Target: CRISPR type III-B/RAMP module-associated protein Cmr5, from Bacteria: MTREQRRAKSTFERVSQHQGKEKTWRDQYGGMAHKIPVLVRQAGLAQTLAFVESRGKDPHRMLLADLAKTVELSKDALLKQSREAPLGEYLRLTREVLAVAQWYKRFAQSVLDVEAGAEE

Starting binder, a nanobody: QVQLQESGGGLVQPGGSLRLSCAASGSISGDSVMGWYRQAPGKQREPVAISISEDFQGYAEPVKGRFTISRDNAQNKVYLQMNSLKPEDTAVYYCWLFIPARNTDSWGQGTQVTVSS

Folding the sequences together gives this model.
Amino acid sequence: MTREQRRAKSTFERVSQHQGKEKTWRDQYGGMAHKIPVLVRQAGLAQTLAFVESRGKDPHRMLLADLAKTVELSKDALLKQSREAPLGEYLRLTREVLAVAQWYKRFAQSVLDVEAGAEE
Amino acid sequence: QVQLQESGGGLVQPGGSLRLSCAASGSISGDSVMGWYRQAPGKQREPVAISISEDFQGYAEPVKGRFTISRDNAQNKVYLQMNSLKPEDTAVYYCWLFIPARNTDSWGQGTQVTVSS
Repeated sequence: MTREQRRAKSTFERVSQHQGKEKTWRDQYGGMAHKIPVLVRQAGLAQTLAFVESRGKDPHRMLLADLAKTVELSKDALLKQSREAPLGEYLRLTREVLAVAQWYKRFAQSVLDVEAGAEE
Repeated sequence: QVQLQESGGGLVQPGGSLRLSCAASGSISGDSVMGWYRQAPGKQREPVAISISEDFQGYAEPVKGRFTISRDNAQNKVYLQMNSLKPEDTAVYYCWLFIPARNTDSWGQGTQVTVSS
């Protein structure tokens, strides 16, 4: 199984755990999942993760935790590395998070029925 | 845009079996993600089964052990074998295809499965 297939599998399993949540919860989780790839590309990894954390609602905290686990880190380690990693490791982590976030965006749409622009 | 056409739905008694087929209008590569989703009246669409690769499949908890997804990339088809059917499996079943390299997905029109005495 390729790295991309492993990302897809892990993301599908984690997103599917939220399938029974109320629409407002799903919209907040999925709406943020749609934004992360563009925010990382435009504002960088550290600012994006800080933004998601600052929103503070349960769906946002869960998305951050899910994302961290999919890149094989704890939430705290992901946040710490985004602030403190040397440039080369920071850029590698940025590419890794972006690749995973694209799957969260896709499965937010197909599994949670949340489109881009949903109220996050 | 790949087009998907489902078939094999119908009326079946509890405990029965059905096999759904989905034909794709274009080539299905090994990196394509394929799946079956379902929607019962008044309910949200939900995942049923997903094939991430020939070696990796995922199933929703209510269907584990009863449903099997398979794919035939040479014939551009995906299947859902549904055994030990229950009334709660009654829904419209949709085929889904995602092509990561193109960042595009496609949905079929759906096929009705009704499990009733």

No laboratory measurement stands behind what follows; the structures and the effects on binding are all computational predictions.

## D105W

Binding verdict, D105W in the binder: much worsened, according to the prediction. The starting design is our first reference, and residues are counted sequentially along each chain. D105 sits in CDR3, where its negative charge forms a salt bridge with the target's R106. With W105, the modelling no longer settles on a reliable placement for the binder. A likely reason is that tryptophan carries no charge to pair with R106. The reference stays the starting design.

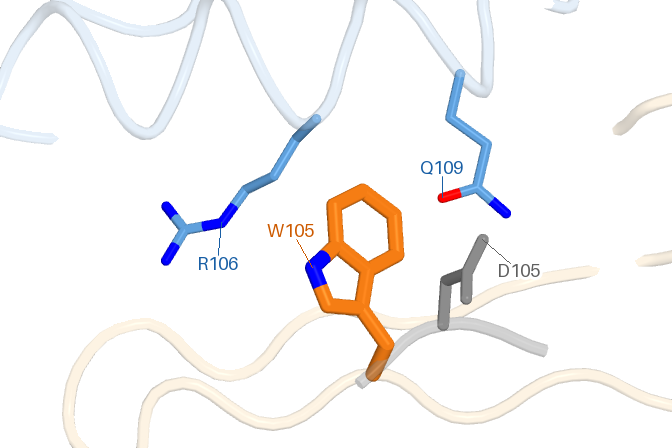
D105W, with the old side chain in gray, the new one in orange, and the target's R106 and Q109 in blue. Throughout, dashed lines are the polar contacts of just the one model drawn; the discussion ignores those that don't recur across predictions.

## P100R and D105E

If we introduce P100R and D105E together, what we will see is tighter predicted binding, a plain gain. Both positions are in CDR3. P100 rests against the target's W103; R100 keeps that contact, also reaches E4, and forms a salt bridge with it. E105 preserves the salt bridge to R106 and adds a hydrogen bond to Q109. Elsewhere, the binder's F56 now touches Q5 and R6, and the backbone of Q57 hydrogen-bonds to K9. The added charge pairing with E4 plausibly helps, but the two replacements arrive together, so neither earns the credit alone. This mutant becomes the reference.

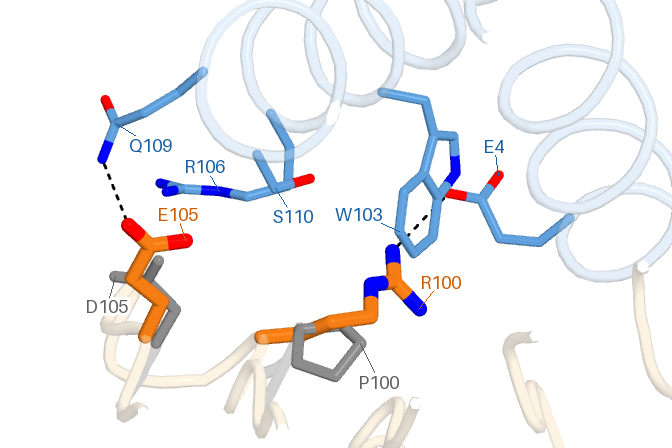
P100R and D105E beside the target's E4, W103, R106, Q109 and S110.

## W96D

Applied to this binder, W96D is predicted to be strongly detrimental to binding the target. W96, in CDR3, is a broad aromatic side chain lying against the target's R106, F107 and S110. D96 holds no steady contact with the target, and the hydrogen bond from the binder's N103 to R106 disappears too. Aspartate is small and charged, so it probably cannot replace the aromatic surface that tryptophan offers here. The reference keeps W96.

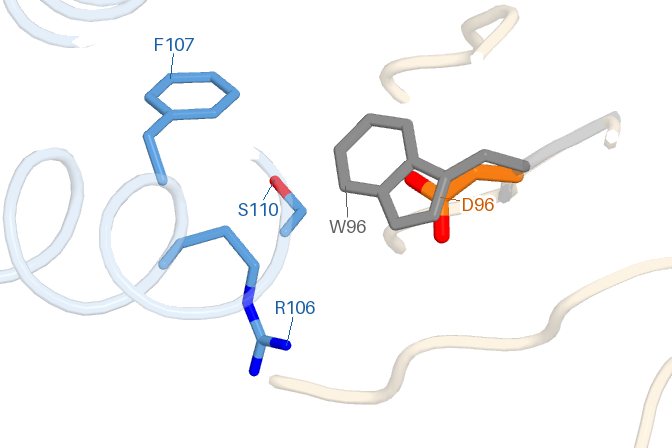
W96D near the target's R106, F107 and S110.

## I50L and G58E

It seems that I50L with G58E, when placed in the reference, is highly unfavorable to predicted binding. Both positions belong to CDR2. I50 nestles against the target's F12 and F107, while G58, with no side chain to speak of, makes only faint contact with K9, F12 and E13. In the mutant, neither new residue has a dependable modelled position. Glutamate brings bulk and a negative charge close to E13, which may be unwelcome, but this pair cannot tell us which replacement does the damage. The reference is unchanged.

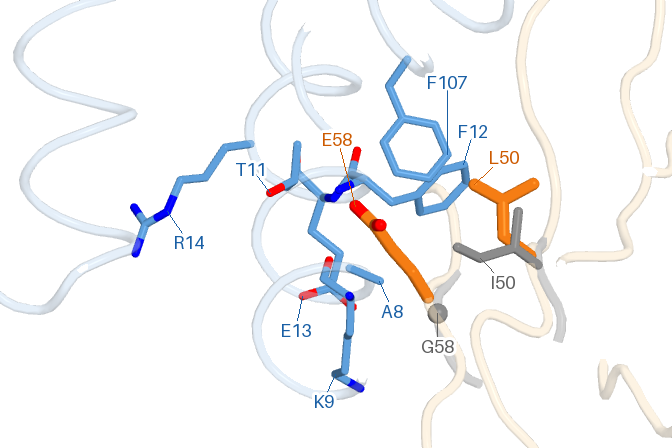
I50L and G58E laid onto the reference pose, with the target's A8, K9, T11, F12, E13, R14 and F107.

## I50L

Binder with I50L — a far weaker hit than the reference, by prediction. Here the CDR2 replacement is tested without any change at position 58. L50 still lies against F12 and F107, the same two target residues that I50 touches. Leucine and isoleucine are also alike in size and greasiness, so the contacts do not explain the drop. What we can say is that I50L is costly by itself in these predictions. I50 stays in the reference.

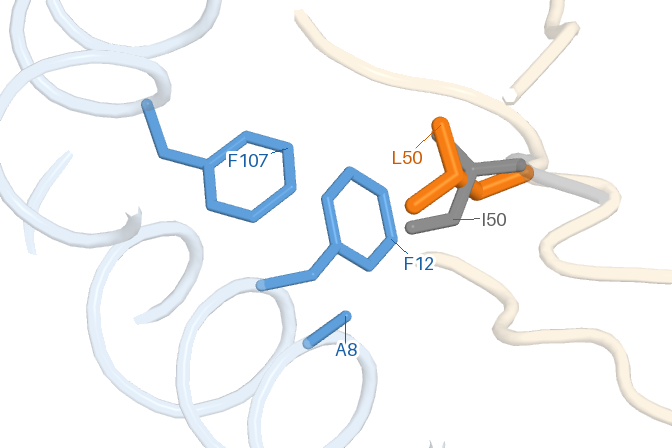
I50L beside the target's A8, F12 and F107.

## E105K

What E105K produces, where the target is concerned, is much weaker predicted binding. In the reference, E105 of CDR3 has a salt bridge with the target's R106 and a hydrogen bond to Q109. Lysine reverses the charge, and the model finds no trustworthy arrangement for the mutant. The probable reason is simple: a positive side chain now faces a positive arginine, so attraction gives way to repulsion. The reference retains E105.

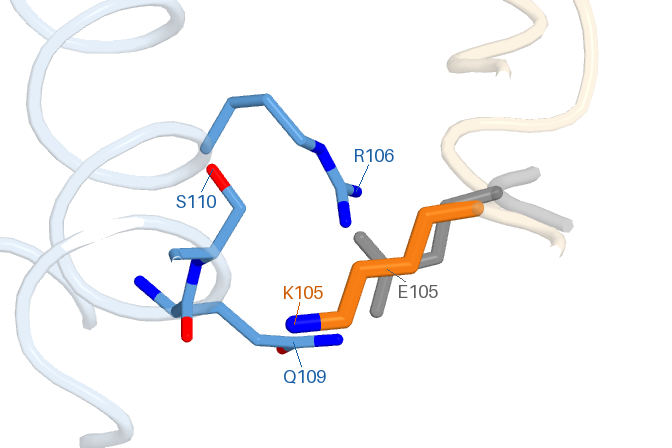
E105K laid onto the reference pose, near the target's R106, Q109 and S110.

## G58D

Binding verdict, G58D in the binder: predicted to be far worse. G58, in CDR2, lies close to the target's K9, F12 and E13 but scarcely makes contact. One might hope that D58 would pair with K9, yet no reliable pose emerges. A plausible reading is that a negative charge sits poorly beside greasy F12 and negative E13. G58 remains in the reference.

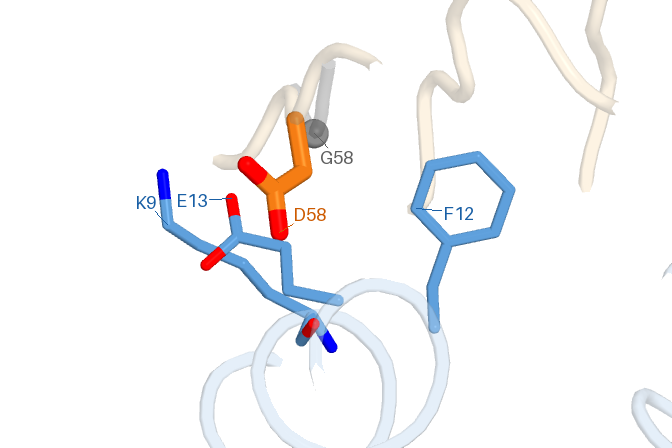
G58D laid onto the reference pose, with the target's K9, F12 and E13.

## I50N and I52V

If we introduce I50N and I52V, what we will see is much looser predicted binding. Both residues are in CDR2: I50 covers the target's F12 and F107, and I52 lies along Q5, A8 and K9. Once both are replaced, the predicted interface cannot be relied on at either position. Asparagine is polar and likely a poor partner for two phenylalanines, whereas valine is only a modest trimming of isoleucine. Still, the test does not separate their effects. The reference keeps both isoleucines.

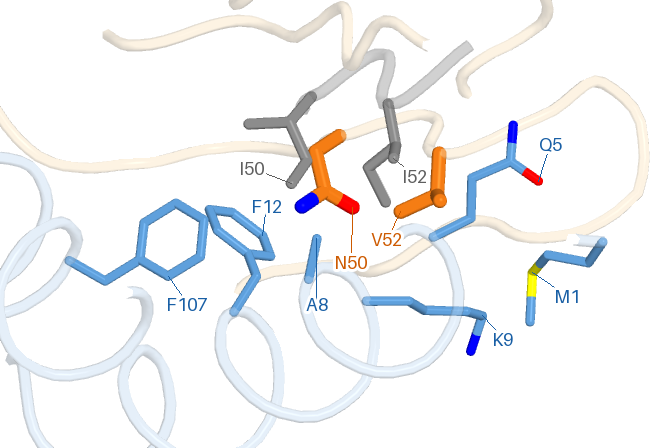
I50N and I52V near the target's M1, Q5, A8, K9, F12 and F107.

## F98Q

Applied to this binder, F98Q is predicted to be severely detrimental to binding the target. F98 is a CDR3 residue whose ring rests against the target's W103 and R106. Glutamine is polar and has no ring, and with it the modelled placement becomes unreliable. The loss of aromatic surface beside W103 is a reasonable explanation. F98 stays in the reference.

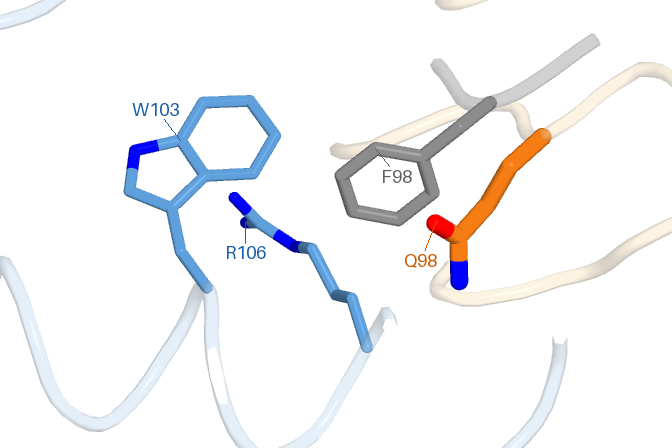
F98Q beside the target's W103 and R106.

## I50K and F98R

It seems that I50K with F98R, when placed in the reference, is very unfavorable to predicted binding. The CDR2 replacement puts a positive charge where I50 meets the target's F12 and F107; the CDR3 one puts another where F98 meets W103 and R106. No dependable pose results. Charge against greasy rings, and arginine near arginine, are both likely problems, though their shares cannot be separated. The reference is as before.

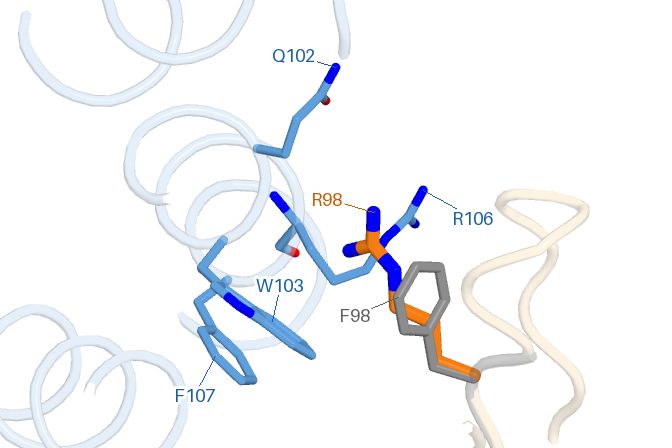
F98R laid onto the reference pose, with the target's Q102, W103, R106 and F107.

## I50G and F98W

Binder with I50G and F98W — a hit comparable to the reference, by prediction, but in a different pose. G50 of CDR2 has only slight contact with the target's L87 and L91, and W98 of CDR3 lies against R92 and R95. The original partners, F12 and F107 for position 50 and W103 and R106 for position 98, are left behind. Because the binder has moved, this result does not show that either replacement suits the original site. With no clear gain, the reference stays.

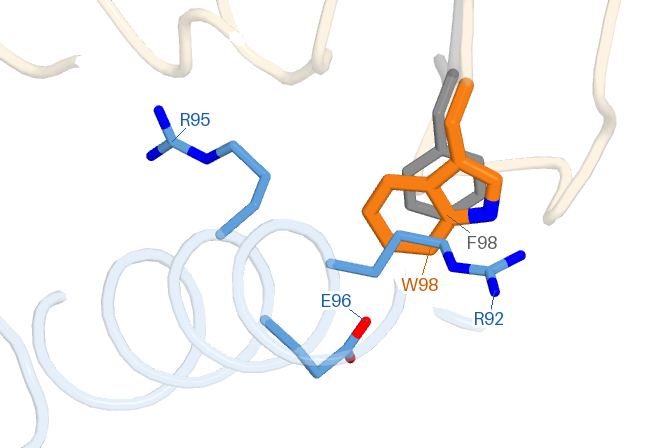
F98W in its own pose, with the reference binder laid over it and the target's R92, R95 and E96.

## G58H

What G58H produces, where the target is concerned, is far weaker predicted binding. At this CDR2 position, glycine leaves almost no footprint near the target's K9, F12 and E13. Histidine introduces a sizeable polar ring, and the predicted pose loses its reliability. Bulk and polarity beside F12 are the likely trouble, though the model offers no firm contacts to confirm it. G58 is kept.

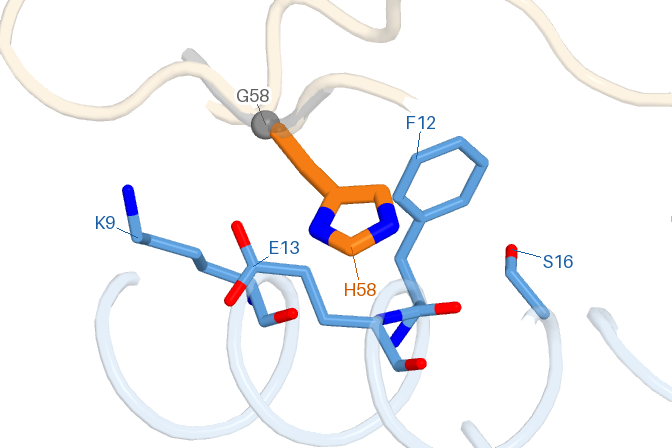
G58H laid onto the reference pose, near the target's K9, F12, E13 and S16.

## I50M and E105P

Binding verdict, I50M and E105P in the binder: greatly worsened, as predicted. M50 in CDR2 stays greasy, like the isoleucine that touches the target's F12 and F107. P105 in CDR3, however, has no charge to maintain the salt bridge with R106, nor a side chain suited to the hydrogen bond with Q109. No confident placement is found. The lost charge probably contributes, but methionine's part remains unknown. The reference does not change.

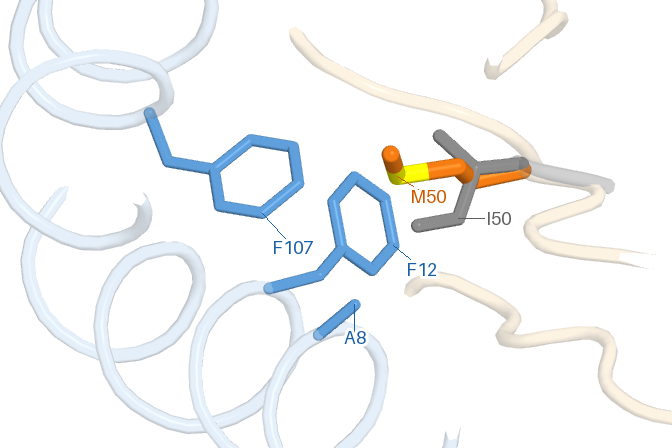
I50M laid onto the reference pose, beside the target's A8, F12 and F107.

## V33A and G58S

If we introduce V33A and G58S, what we will see is much looser predicted binding. V33, in CDR1, rests against the target's W103; the smaller A33 hardly reaches it. In CDR2, S58 gains contact with F12, but the hydrogen bond from the Q57 backbone to K9 is lost. E105 also makes closer contact with R106. The shrunken contact with W103 may matter, yet serine's polarity beside F12 may too, and the pair leaves this open. The reference keeps V33 and G58.

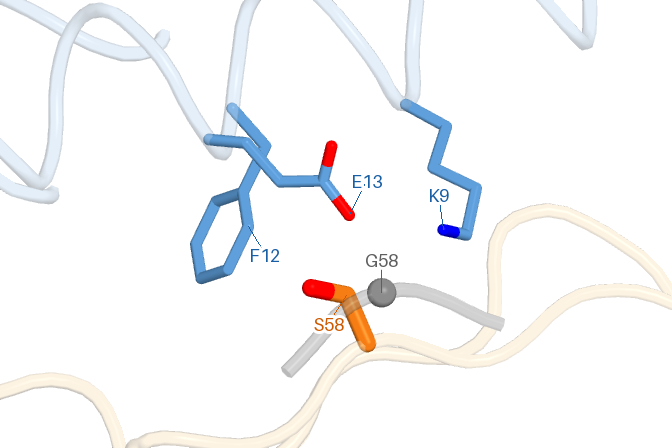
G58S near the target's K9, F12 and E13.

## G58A

Applied to this binder, G58A is predicted to be beneficial for binding the target, a plain improvement. Where G58 hardly engages its surroundings in CDR2, A58 lies against the target's F12. The R45 backbone also gains a hydrogen bond to Q19, while F56 loses its contact with R6. Alanine's methyl group is small and nonpolar, which probably suits a place beside phenylalanine. The reference now carries A58 along with R100 and E105.

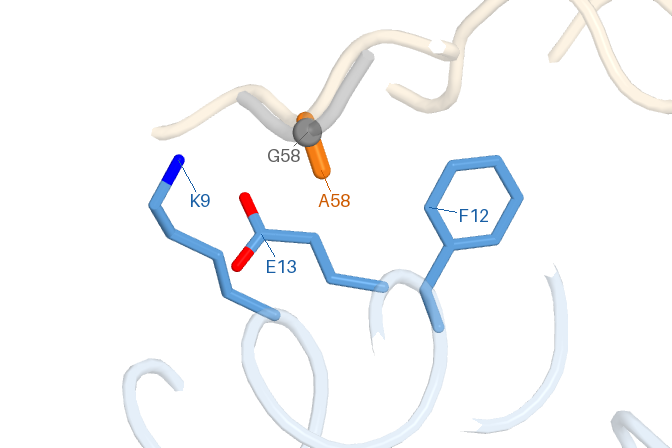
G58A beside the target's K9, F12 and E13.

## R100N

It seems that R100N, when placed in the reference, is unfavorable to predicted binding, a plain loss. R100 of CDR3 forms a salt bridge with the target's E4 and lies against W103. N100 only grazes E4, and the W103 contact is gone. Asparagine is shorter and uncharged, so it likely cannot replace either interaction. R100 stays.

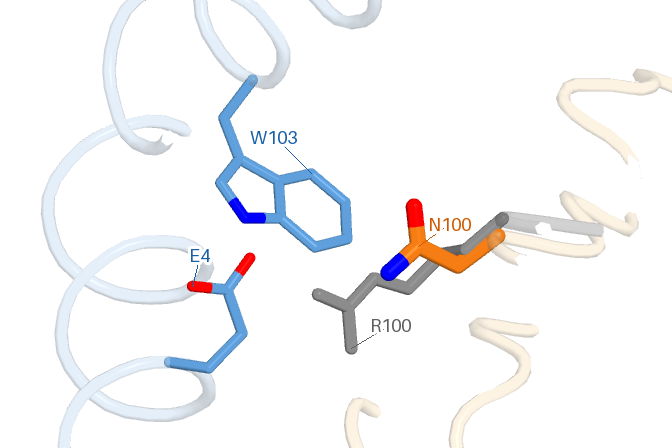
R100N near the target's E4 and W103.

## F56V

Binder with F56V — a stronger hit than the reference, by prediction, and plainly so. Position 56 is in CDR2, where F56 touches the target's M1 and Q5. The smaller V56 touches the same two residues, while the R45 backbone loses its hydrogen bond to Q19. Nothing in these contacts accounts for the gain, so we leave it unexplained. V56 joins the reference.

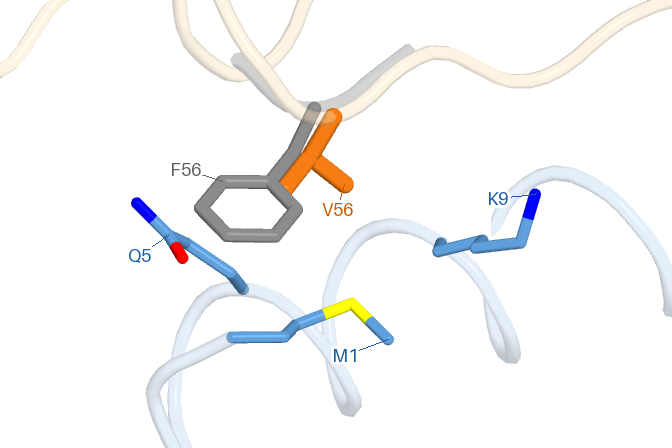
F56V beside the target's M1, Q5 and K9.

## What this target wants from a binder

The last reference is the overall best, predicted to bind far better than the starting design. It carries F56V, G58A, P100R and D105E: QVQLQESGGGLVQPGGSLRLSCAASGSISGDSVMGWYRQAPGKQREPVAISISEDVQAYAEPVKGRFTISRDNAQNKVYLQMNSLKPEDTAVYYCWLFIRARNTESWGQGTQVTVSS

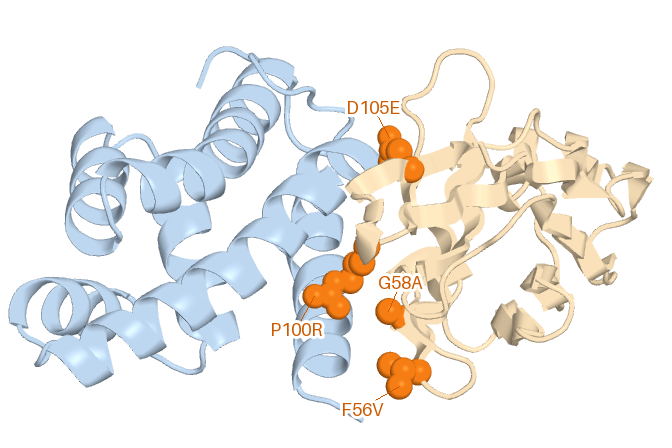
The whole final complex, target in pale blue and binder in pale orange, with the side chains that differ from the start as orange spheres.

The predictions favor a negative side chain at 105, facing the target's R106. Aspartate and glutamate both make that salt bridge, while tryptophan and lysine each fail alone. At 100, arginine reaches E4 and W103, and asparagine is a poorer substitute; how much P100R itself contributed remains unseparated from D105E.

Aromatic residues are favored at 96 and 98, against the surface around W103, R106 and F107. W96D and F98Q are each costly alone. F98W was seen only with I50G, in another pose, so it says little about this site.

In CDR2, isoleucine at 50 is the safest choice beside F12 and F107: even leucine is predicted to be much worse, for reasons the contacts do not reveal. Position 58 favors something small and nonpolar. Alanine improves on glycine, aspartate and histidine fail alone, and glutamate and serine fail only in pairs, so their own effects are less certain. Valine is preferred to phenylalanine at 56.

V33 against W103 and I52 against Q5, A8 and K9 look worth keeping, though each was tested only alongside another replacement. The framework also contributes: R45 forms a salt bridge with D113, Y37 hydrogen-bonds to S110, and P47 covers F12, Q19 and V111. None of these three was varied, so their importance is inferred from contacts alone. Above all, the predictions advise against placing positive charge opposite R106 or bulky polar groups beside F12.